Fitting a nanobody to a barstar domain

How does one protein hold a surface where greasy side chains, charges and backbone polar groups lie side by side? Nonpolar groups gain from being covered, but a polar group that gives up its water needs a partner in return. That is the problem on our target, a barstar (barnase inhibitor) domain-containing protein from a Candidatus Saccharibacteria bacterium.

The target sequence, possibly one domain of the protein: MYKEKDMLTIELNCTGKTPEDVREELAEALQFPDYYGKNWDAFDECMCDLDWLEDIDEIHITLIDYKPDNSDGYDGILYFIPNSIWYWRNDLEQQKHDMTPHKKISLLIQ

The starting nanobody: QVQLVETGGGLVQPGGSLRLSCTASGFTFEYNLMTWYRQAPGKQRELVAVIDLSGDRTNYTDSVRGRFTISRDNTKNMVYLQMNSLKPEDTAVYYCNVNAGLSWGQGTQVTVSS

Modelled complex:
């Protein structure tokens, strides 16, 4: 028995939202598990796992009207999501996780 | 709308070099990771190289590592692929992309043949 893999498309209107607001909306859309600790380190860990998305191997995220907050020297969305995309593309050489390694993630900020 | 324009392809002998360019518009270029893909006749599109927002981190598929170099210029909204030591198996249409699977340019043909 086999199942055809699907694509998950996430489009968020970020007007008036903080990076943390956007993080939490993404966590909900990506069905982060109950053990998710709702902080940037926990977000990074979950973005590099995604084992609960069993039937989905492509995730396309579009953030509309996103306003970075660089008050800490970096913005959480622009730091952690590209890092997770980088983690998944690092599959070209070597796997760091032994679970479901083949997620294709894209991010477009408009 | 997202627009991607690839240039720089051509016919070259094995061992030769080419430099591909990609001009991007319709999105905030410096907020987006950029990639190069290629598609040979009868094959699926495959990832070639990826570069992060600042250009500090890069990665490559094994078959091109050490021969190809991806770079970007955020002031010009451009991404580049320097291809050295070209082999016949590098023959393909090359594409840049910000959002794999959603928006694609026309690509640029690279043909490596004696």
């Amino acid at each position: 028995m086999y199942k055809e893999k699907d694509m998950l498309t996430i489009e968020l209107n970020c007007t008036g939202k903080t990076p943390e607001d956007v993080r939490e909306e993404l966590a909900e859309a990506l069905q982060f598990p109950d053990y998710y600790g709702k902080n940037w380190d926990a977000f990074d860990e979950c973005m590099c796992d995604l084992d609960w998305l069993e039937d989905i191997d492509e995730i396309h995220i579009t953030l509309i009207d996103y306003k970075p907050d660089n008050s800490d020297g970096y913005d959480g969305i622009l730091y952690f999501i590209p890092n997770s995309i980088w983690y998944w593309r690092n599959d070209l050489e070597q796997q760091k996780h032994d679970m479901t390694p083949h997620k294709k993630i894209s991010l477009l900020i408009q | 709308q997202v627009q991607l324009v690839e240039t720089g392809g051509g016919l070259v002998q094995p061992g030769g070099s080419l430099r591909l360019s990609c001009t991007a518009s319709g999105f905030t270029f410096e907020y987006n990771l950029m990639t190069w893909y290629r598609q040979a006749p009868g094959k699926q599109r495959e990832l070639v190289a990826v570069i992060d927002l600042s250009g500090d981190r890069t990665n490559y598929t094994d078959s091109v590592r050490g021969r190809f170099t991806i770079s970007r210029d955020n002031t010009k909204n451009m991404v580049y692929l320097q291809m050295n030591s070209l082999k016949p198996e590098d023959t393909a249409v090359y594409y840049c992309n910000v959002n794999a699977g959603l928006s694609w340019g026309q690509g640029t043909q690279v043909t490596v043949s004696s």

Every structure and every shift in binding here comes from computation, not experiment. Numbering is sequential along each chain, with no antibody scheme.

The site has a helical part, including the target's Pro82, Ile85, Trp86, Arg89 and Glu93, and a strand part, including its His60 and Lys104 to Gln110. The binder's CDR2 loop faces the helical part, CDR3 faces the strands, and CDR1 reaches both. We compare each mutant with the best design so far, the reference. Changes are always in the binder, and the partners named for a changed residue are always in the target.

(1) We begin with p.Thr58Phe + p.Val98Asn. Thr58 in CDR2 grazes the target's Trp86, and Val98 in CDR3 lies loosely against Leu107 and Leu108. The mutant is a poorer predicted binder, so the starting design remains the reference. No reliable pose emerges. A polar amide may sit badly beside two leucines, though the added ring could also be responsible.

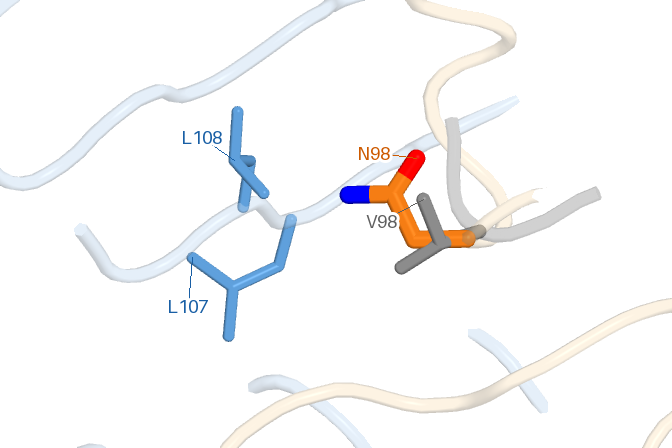
The site of p.Val98Asn with the target's Leu107 and Leu108; in close-ups the old side chain is gray, the new one orange and the target's residues blue. Only one of the repeated predictions is pictured each time, with dashes for its possible hydrogen bonds; some don't hold up in repeat predictions, and the text doesn't count them.

(2) In p.Asn32Phe + p.Thr35Asp, both changes fall in CDR1. Asn32 brushes the target's Leu107, Leu108 and Ile109, while Thr35 just reaches Arg89. The predicted effect is negative. With the binder's placement uncertain, we cannot tell whether the ring crowds the strand or the new charge lacks a partner.

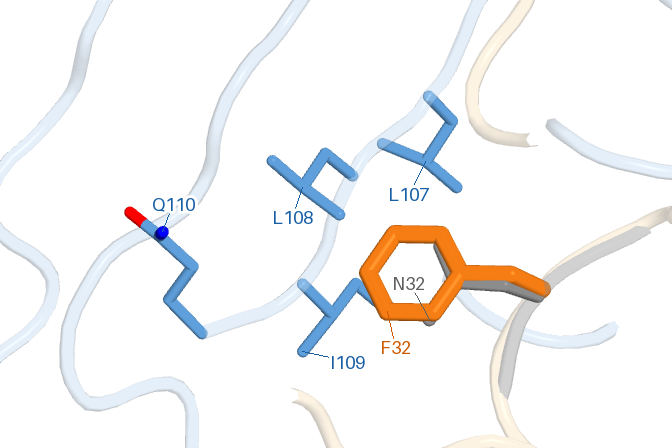
p.Asn32Phe laid onto the earlier design's pose, near the target's Leu107 to Gln110.

(3) Next comes p.Asn99Tyr + p.Leu102Tyr, in CDR3. Asn99 hydrogen-bonds to the target's Ser106, and Leu102 rests on His60. This mutant underperforms in silico and has no dependable pose. Two large rings may be more than this loop can fit against the strands.

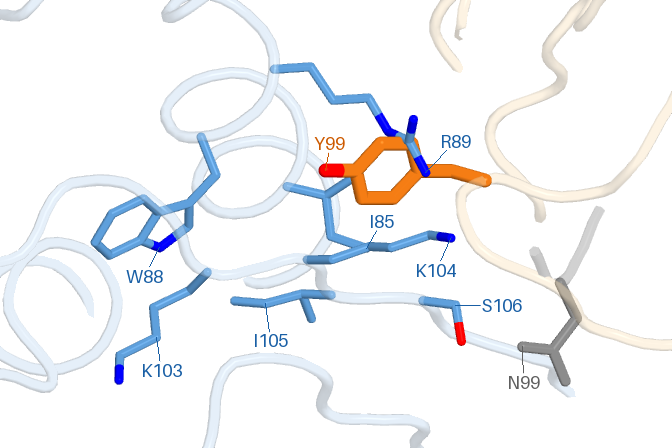
p.Asn99Tyr laid onto the earlier design's pose, among target residues including Ile85, Arg89, Ile105 and Ser106.

(4) Staying in CDR3, we have p.Val98Met + p.Ala100Phe. Val98 only skims the target's Leu107 and Leu108, and Ala100 makes a backbone hydrogen bond to His60. The pair is predicted to stabilize the complex and becomes the reference. Met98 now packs against Leu108, and Phe100 against Arg89, Lys104 and Ile105. Arginine and lysine have hydrocarbon stems that a ring can cover, so extra buried surface is a likely reason, though we cannot divide the credit.

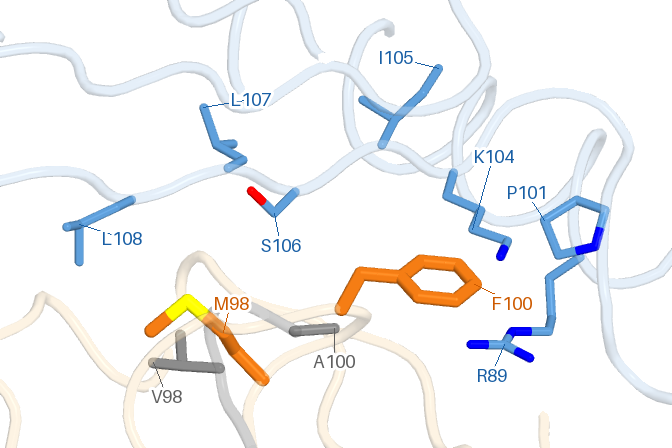
p.Val98Met and p.Ala100Phe with target residues including Arg89, Lys104, Ile105 and Leu108.

(5) Now consider p.Leu53Phe + p.Thr58Val in CDR2, where Leu53 sits on the target's Pro82 and Thr58 hardly reaches Trp86. The predicted effect is negative. Both replacements keep the same partners, but the binder's Leu33 loses its contact with Pro82. The larger ring may nudge the neighbouring loop away.

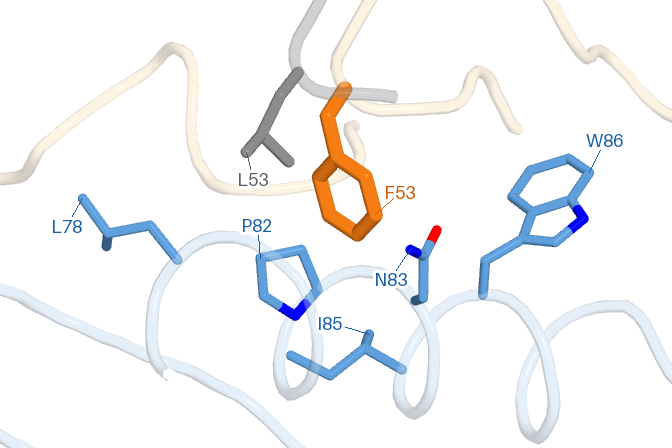
p.Leu53Phe with target residues including Leu78, Pro82 and Trp86.

(6) With p.Arg57Asp + p.Phe100Ala we alter both sides of the interface. Arg57 in CDR2 hydrogen-bonds to the target's Asn83 and lies on Trp86, while Phe100 covers Arg89, Lys104 and Ile105. The mutant is a far poorer predicted binder, with no credible pose. Alanine gives up the ring's packing, and a short acid probably suits tryptophan less well than a long cation does.

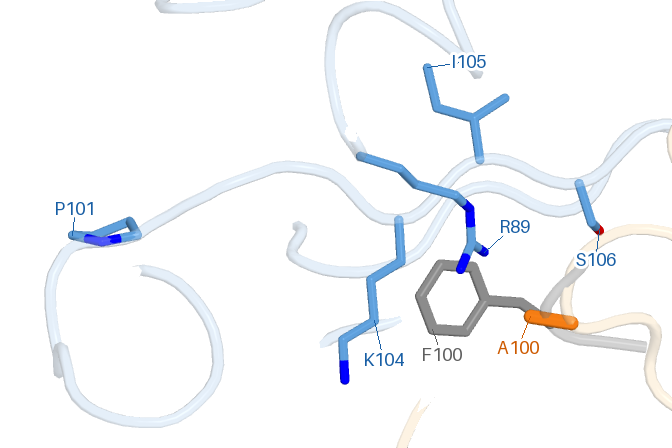
p.Phe100Ala with target residues including Arg89, Lys104 and Ile105.

(7) The same positions change in p.Arg57Leu + p.Phe100Asn, replacing the arginine on the target's Asn83 and Trp86 and the ring on Arg89, Lys104 and Ile105. These changes are predicted to destabilize the complex greatly, and the pose is unresolved. Leucine offers Trp86 no charge, and asparagine offers little nonpolar surface. Either could matter.

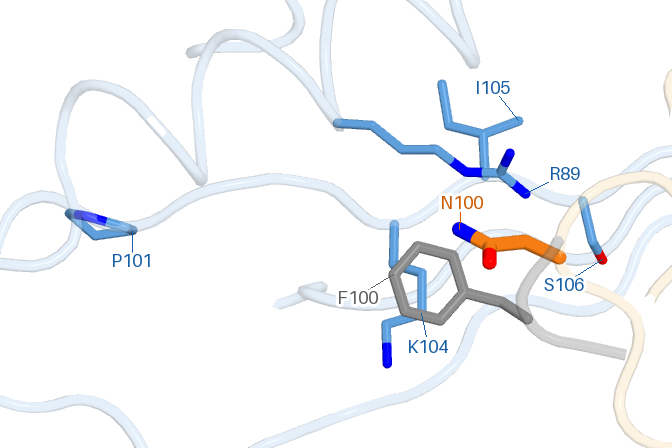
p.Phe100Asn with target residues including Arg89, Lys104 and Ile105.

(8) Take p.Gly26Tyr + p.Asn99Lys. Gly26 in CDR1 lies just within reach of the target's Gln110. In the current reference, Asn99 packs on Ile85 and hydrogen-bonds to Arg89 and the Ile105 backbone. The predicted effect is strongly negative, and no clear arrangement results. An amide can both donate and accept hydrogen bonds, whereas lysine only donates and would bring positive charge near Arg89. Losing glycine's flexibility may add to the cost.

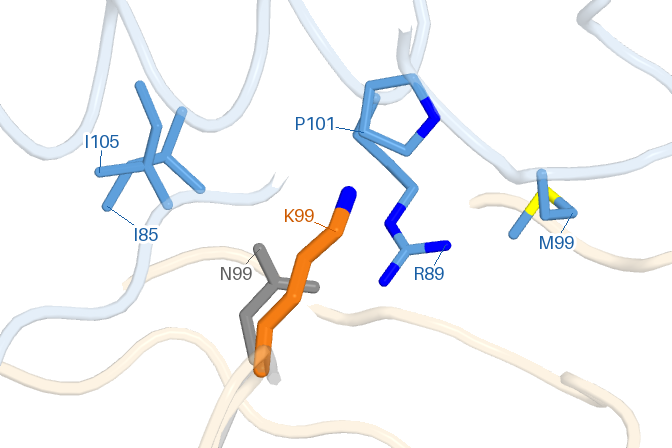
p.Asn99Lys laid onto the earlier design's pose, near target residues including Ile85, Arg89 and Ile105.

(9) We turn to p.Thr28Ile + p.Val50Ile. Thr28 in CDR1 hydrogen-bonds to the backbone of the target's Ile109, including a backbone-to-backbone bond, and Val50 in CDR2 touches Trp86. The mutant outperforms in silico, and we carry both changes forward. Ile28 keeps the backbone pairing and packs on Ile109 and Gln110, while Ile50 reaches Arg89 as well as Trp86. Each retains a branched shape and adds nonpolar surface, which plausibly tightens the fit.

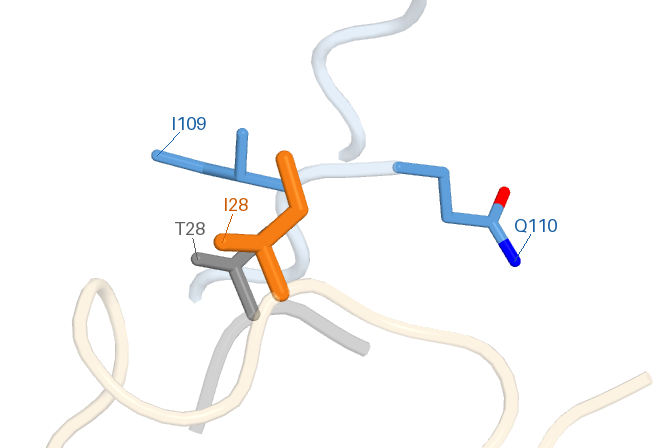
p.Thr28Ile with the target's Ile109 and Gln110.

(10) In p.Gly26Arg + p.Leu102Arg, we replace a glycine whose backbone now hydrogen-bonds to the target's Gln110, and the leucine on His60. The mutant underperforms badly in silico and cannot be placed with confidence. Both positions may resist large side chains, which would also fit the tyrosines tried there.

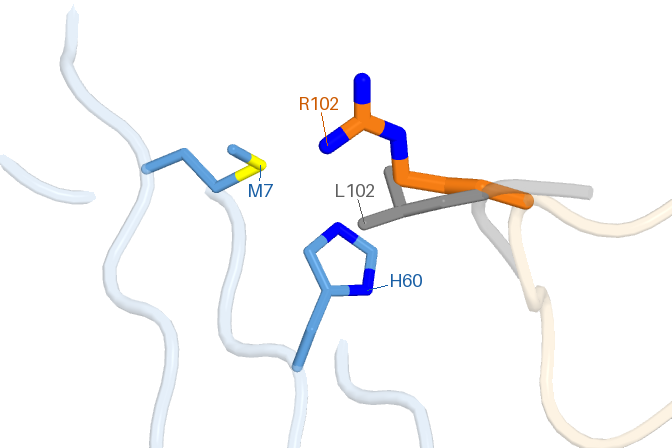
p.Leu102Arg with the target's Met7 and His60.

(11) Here is p.Leu33Phe + p.Leu53Asn. Leu33 in CDR1 nestles against the target's Pro82, Ile85 and Trp86, and Leu53 shares Pro82. We get a much poorer predicted binder, without a trustworthy pose. This nonpolar patch may leave little room for a ring at 33 and offer little to an amide at 53.

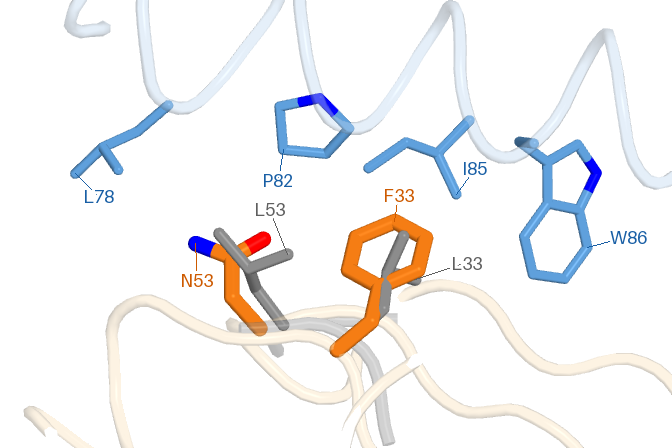
p.Leu33Phe and p.Leu53Asn with the target's Leu78, Pro82, Ile85 and Trp86.

(12) Next, p.Ile28Thr + p.Phe100Lys. Ile28 pairs with the backbone of the target's Ile109 and packs on Ile109 and Gln110, while Phe100 now contacts Arg89, Pro101 and Lys104. The predicted effect is strongly negative, with the pose left in doubt. Threonine is compatible with a pose in earlier references, so suspicion leans toward the lysine, a cation introduced beside two others.

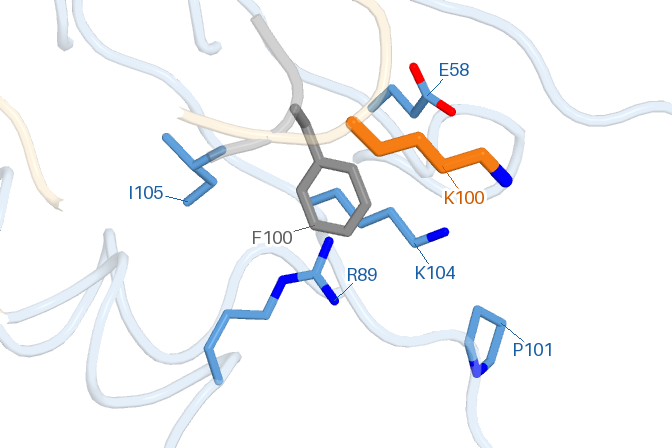
p.Phe100Lys with target residues including Arg89, Pro101 and Lys104.

(13) The pair p.Arg57Gly + p.Phe100Ala removes the arginine that meets the target's Asn83 and Trp86, and the ring against Arg89, Pro101 and Lys104. It is predicted to destabilize the complex severely, and no convincing pose appears. Stripping packing from two separate patches is a likely cause. The starting design does have a pose with Ala100, so the ring's loss alone may not explain this.

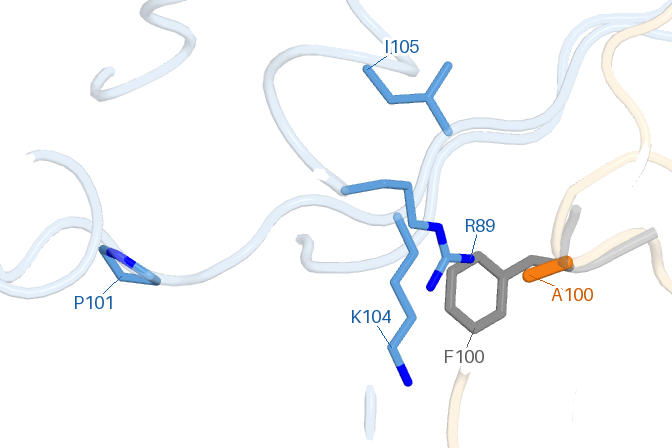
p.Phe100Ala with the target's Arg89, Pro101, Lys104 and Ile105.

(14) Now p.Arg57His + p.Gly101Tyr. Arg57 again starts on the target's Asn83 and Trp86, and Gly101 in CDR3 grazes Ser106. The mutant falls far below the reference in silico. Tyr101 packs on Leu108 and the binder's Leu102 gains the target's Met7, but His57 loses Asn83 and scarcely meets Trp86. The binder's Leu33 also leaves Trp86, and its Asn59 loses a hydrogen bond to the target's Asn90. Gains on the strand side apparently cannot repay losses on the helix.

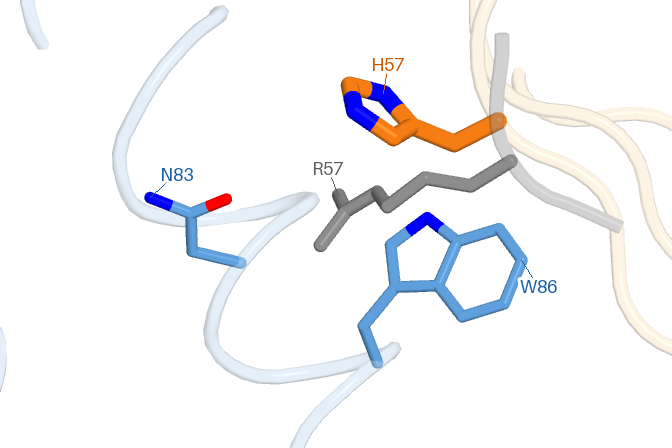
p.Arg57His with the target's Asn83 and Trp86.

(15) Both changes in p.Ile50Asn + p.Asp52Gln lie in CDR2, where Ile50 packs on the target's Trp86 and Arg89, and Asp52 on Trp86. The result is a far poorer predicted binder. Both new residues touch Trp86, and Gln52 adds a hydrogen bond to Asn83, but position 50 loses Arg89 and the binder's Leu33 loses Pro82. The new bond seems a poor exchange for that packing.

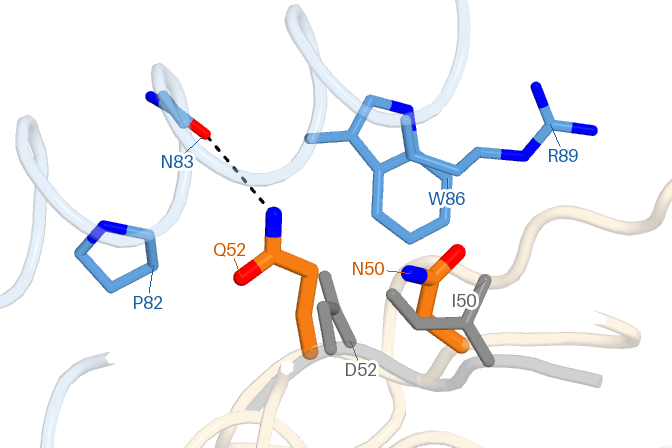
p.Ile50Asn and p.Asp52Gln with the target's Pro82, Asn83, Trp86 and Arg89.

(16) Consider p.Phe27Ile + p.Asn59Thr. Phe27 in CDR1 rests on the target's Leu108, while Asn59 in CDR2 touches Trp86 and hydrogen-bonds to Asn90. The predicted effect is negative and large. The Leu108 and Trp86 contacts survive, but the Asn90 bond goes, as do the bonds from the binder's Tyr37 and Asn99 to the target's Arg89. Smaller side chains may let the binder shift, leaving that arginine short of partners.

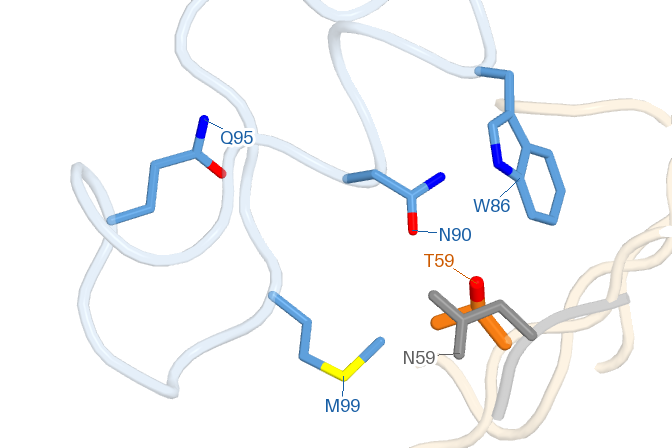
p.Asn59Thr with target residues including Trp86 and Asn90.

(17) In p.Leu53Ala + p.Asn99Trp, we exchange the leucine on the target's Pro82 and the asparagine that meets Ile85, Arg89 and the Ile105 backbone. The mutant underperforms by a wide margin in silico and yields no firm pose. Alanine may fall short of Pro82. Tryptophan, like tyrosine and lysine before it, is probably too large to reproduce the asparagine's hydrogen bonds.

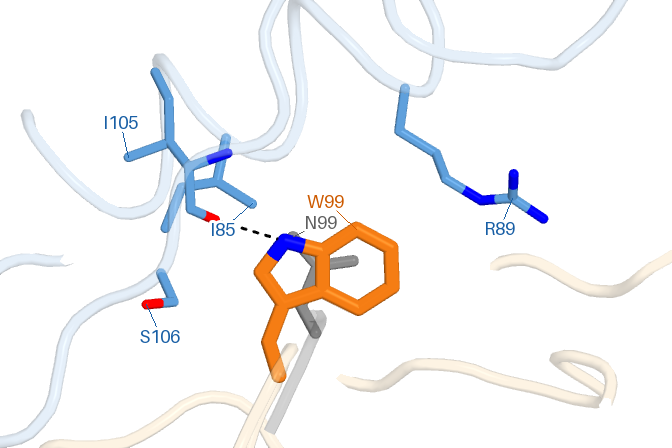
p.Asn99Trp with the target's Ile85, Arg89, Ile105 and Ser106.

(18) We return to CDR2 with p.Arg57Lys + p.Asn59Ile. Both old residues lie on the target's Trp86, with Arg57 hydrogen-bonded to Asn83 and Asn59 to Asn90. The mutant is a better predicted binder and becomes the reference. Both hydrogen bonds go, but Lys57 stays on Trp86, and Ile59 packs on Trp86, Asn90 and Glu93. Elsewhere, the binder's Asn32 bonds to the target's Leu107 backbone, Leu33 trades the target's Pro82 for Arg89, Leu47 gains the target's Glu93, and Tyr31 lets go of the target's Pro68 and Ile109. A long cation on the tryptophan, with broader packing beside it, apparently outweighs the lost bonds.

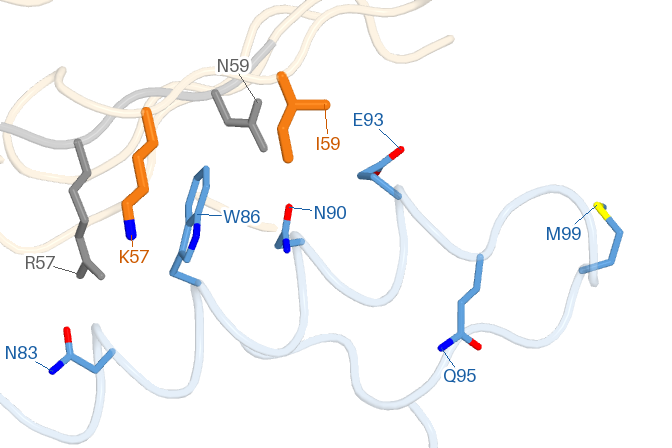
p.Arg57Lys and p.Asn59Ile with target residues including Asn83, Trp86, Asn90 and Glu93.

(19) Now take p.Thr58Phe + p.Leu102Ile, where Thr58 skims the target's Trp86 and Leu102 packs on His60. The pair is predicted to destabilize the complex substantially. Phe58 still only grazes Trp86, and Ile102 nearly loses His60. The binder's Leu47 and Met98 gain the target's Arg89 and Leu108, respectively, but its Asn32, Leu33 and Ile50 lose the target's Leu107, Arg89 and Glu93. Branching nearer the backbone may spoil the fit at 102, though the contacts do not fully explain so large a drop.

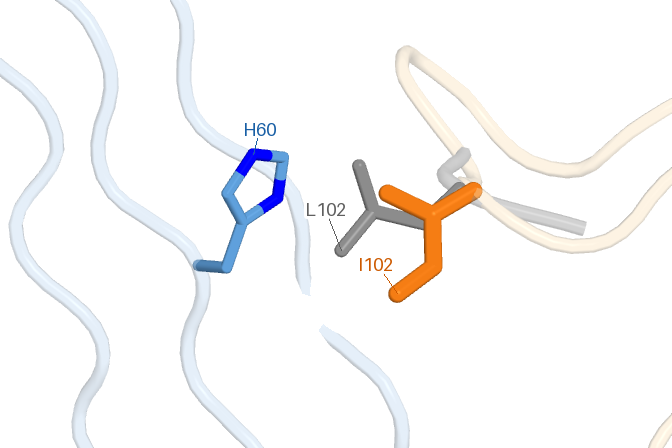
p.Leu102Ile with the target's His60.

The best design overall is mutant 18, which carries p.Thr28Ile + p.Val50Ile + p.Arg57Lys + p.Asn59Ile + p.Val98Met + p.Ala100Phe. It is a far better predicted binder than the start, and its modelled interface is moderately confident.

Its sequence: QVQLVETGGGLVQPGGSLRLSCTASGFIFEYNLMTWYRQAPGKQRELVAIIDLSGDKTIYTDSVRGRFTISRDNTKNMVYLQMNSLKPEDTAVYYCNMNFGLSWGQGTQVTVSS

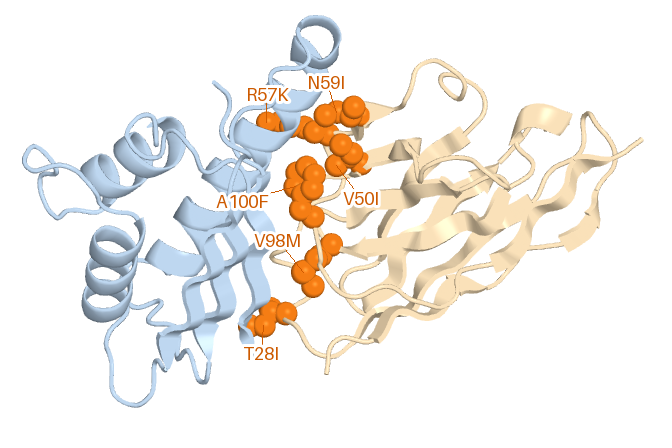
The whole final complex, with the target pale blue, the binder pale orange and the side chains that differ from the start as orange spheres.

So what does this target want? Since the changes come in pairs, preferences at single positions are inferences. On the helical side, the predictions favor aliphatic cover over the target's Trp86, Arg89 and Glu93, shared among the binder's Leu33, Ile50 and Ile59, with Leu53 on the target's Pro82. They favor a long cation, lysine or arginine, at binder position 57 against Trp86. The target's Arg89 appears to want polar partners too, supplied by the binder's Tyr37 and compact Asn99.

On the strand side, the predictions favor the binder's Phe100 against the target's Arg89 and Lys104, Ile28 on the target's Ile109, Phe27 on the target's Leu108, and Leu102 on the target's His60. Methionine at binder position 98 accompanies a predicted gain, although its packing comes and goes.

They disfavor mutants with bulk at binder positions 26 and 99, cations at 99 or 100 near the target's Arg89, amides at 50 or 53, and rings at 33, 53, 58 or 102. Above all, they favor extending nonpolar contact while keeping Trp86 covered and Arg89 paired.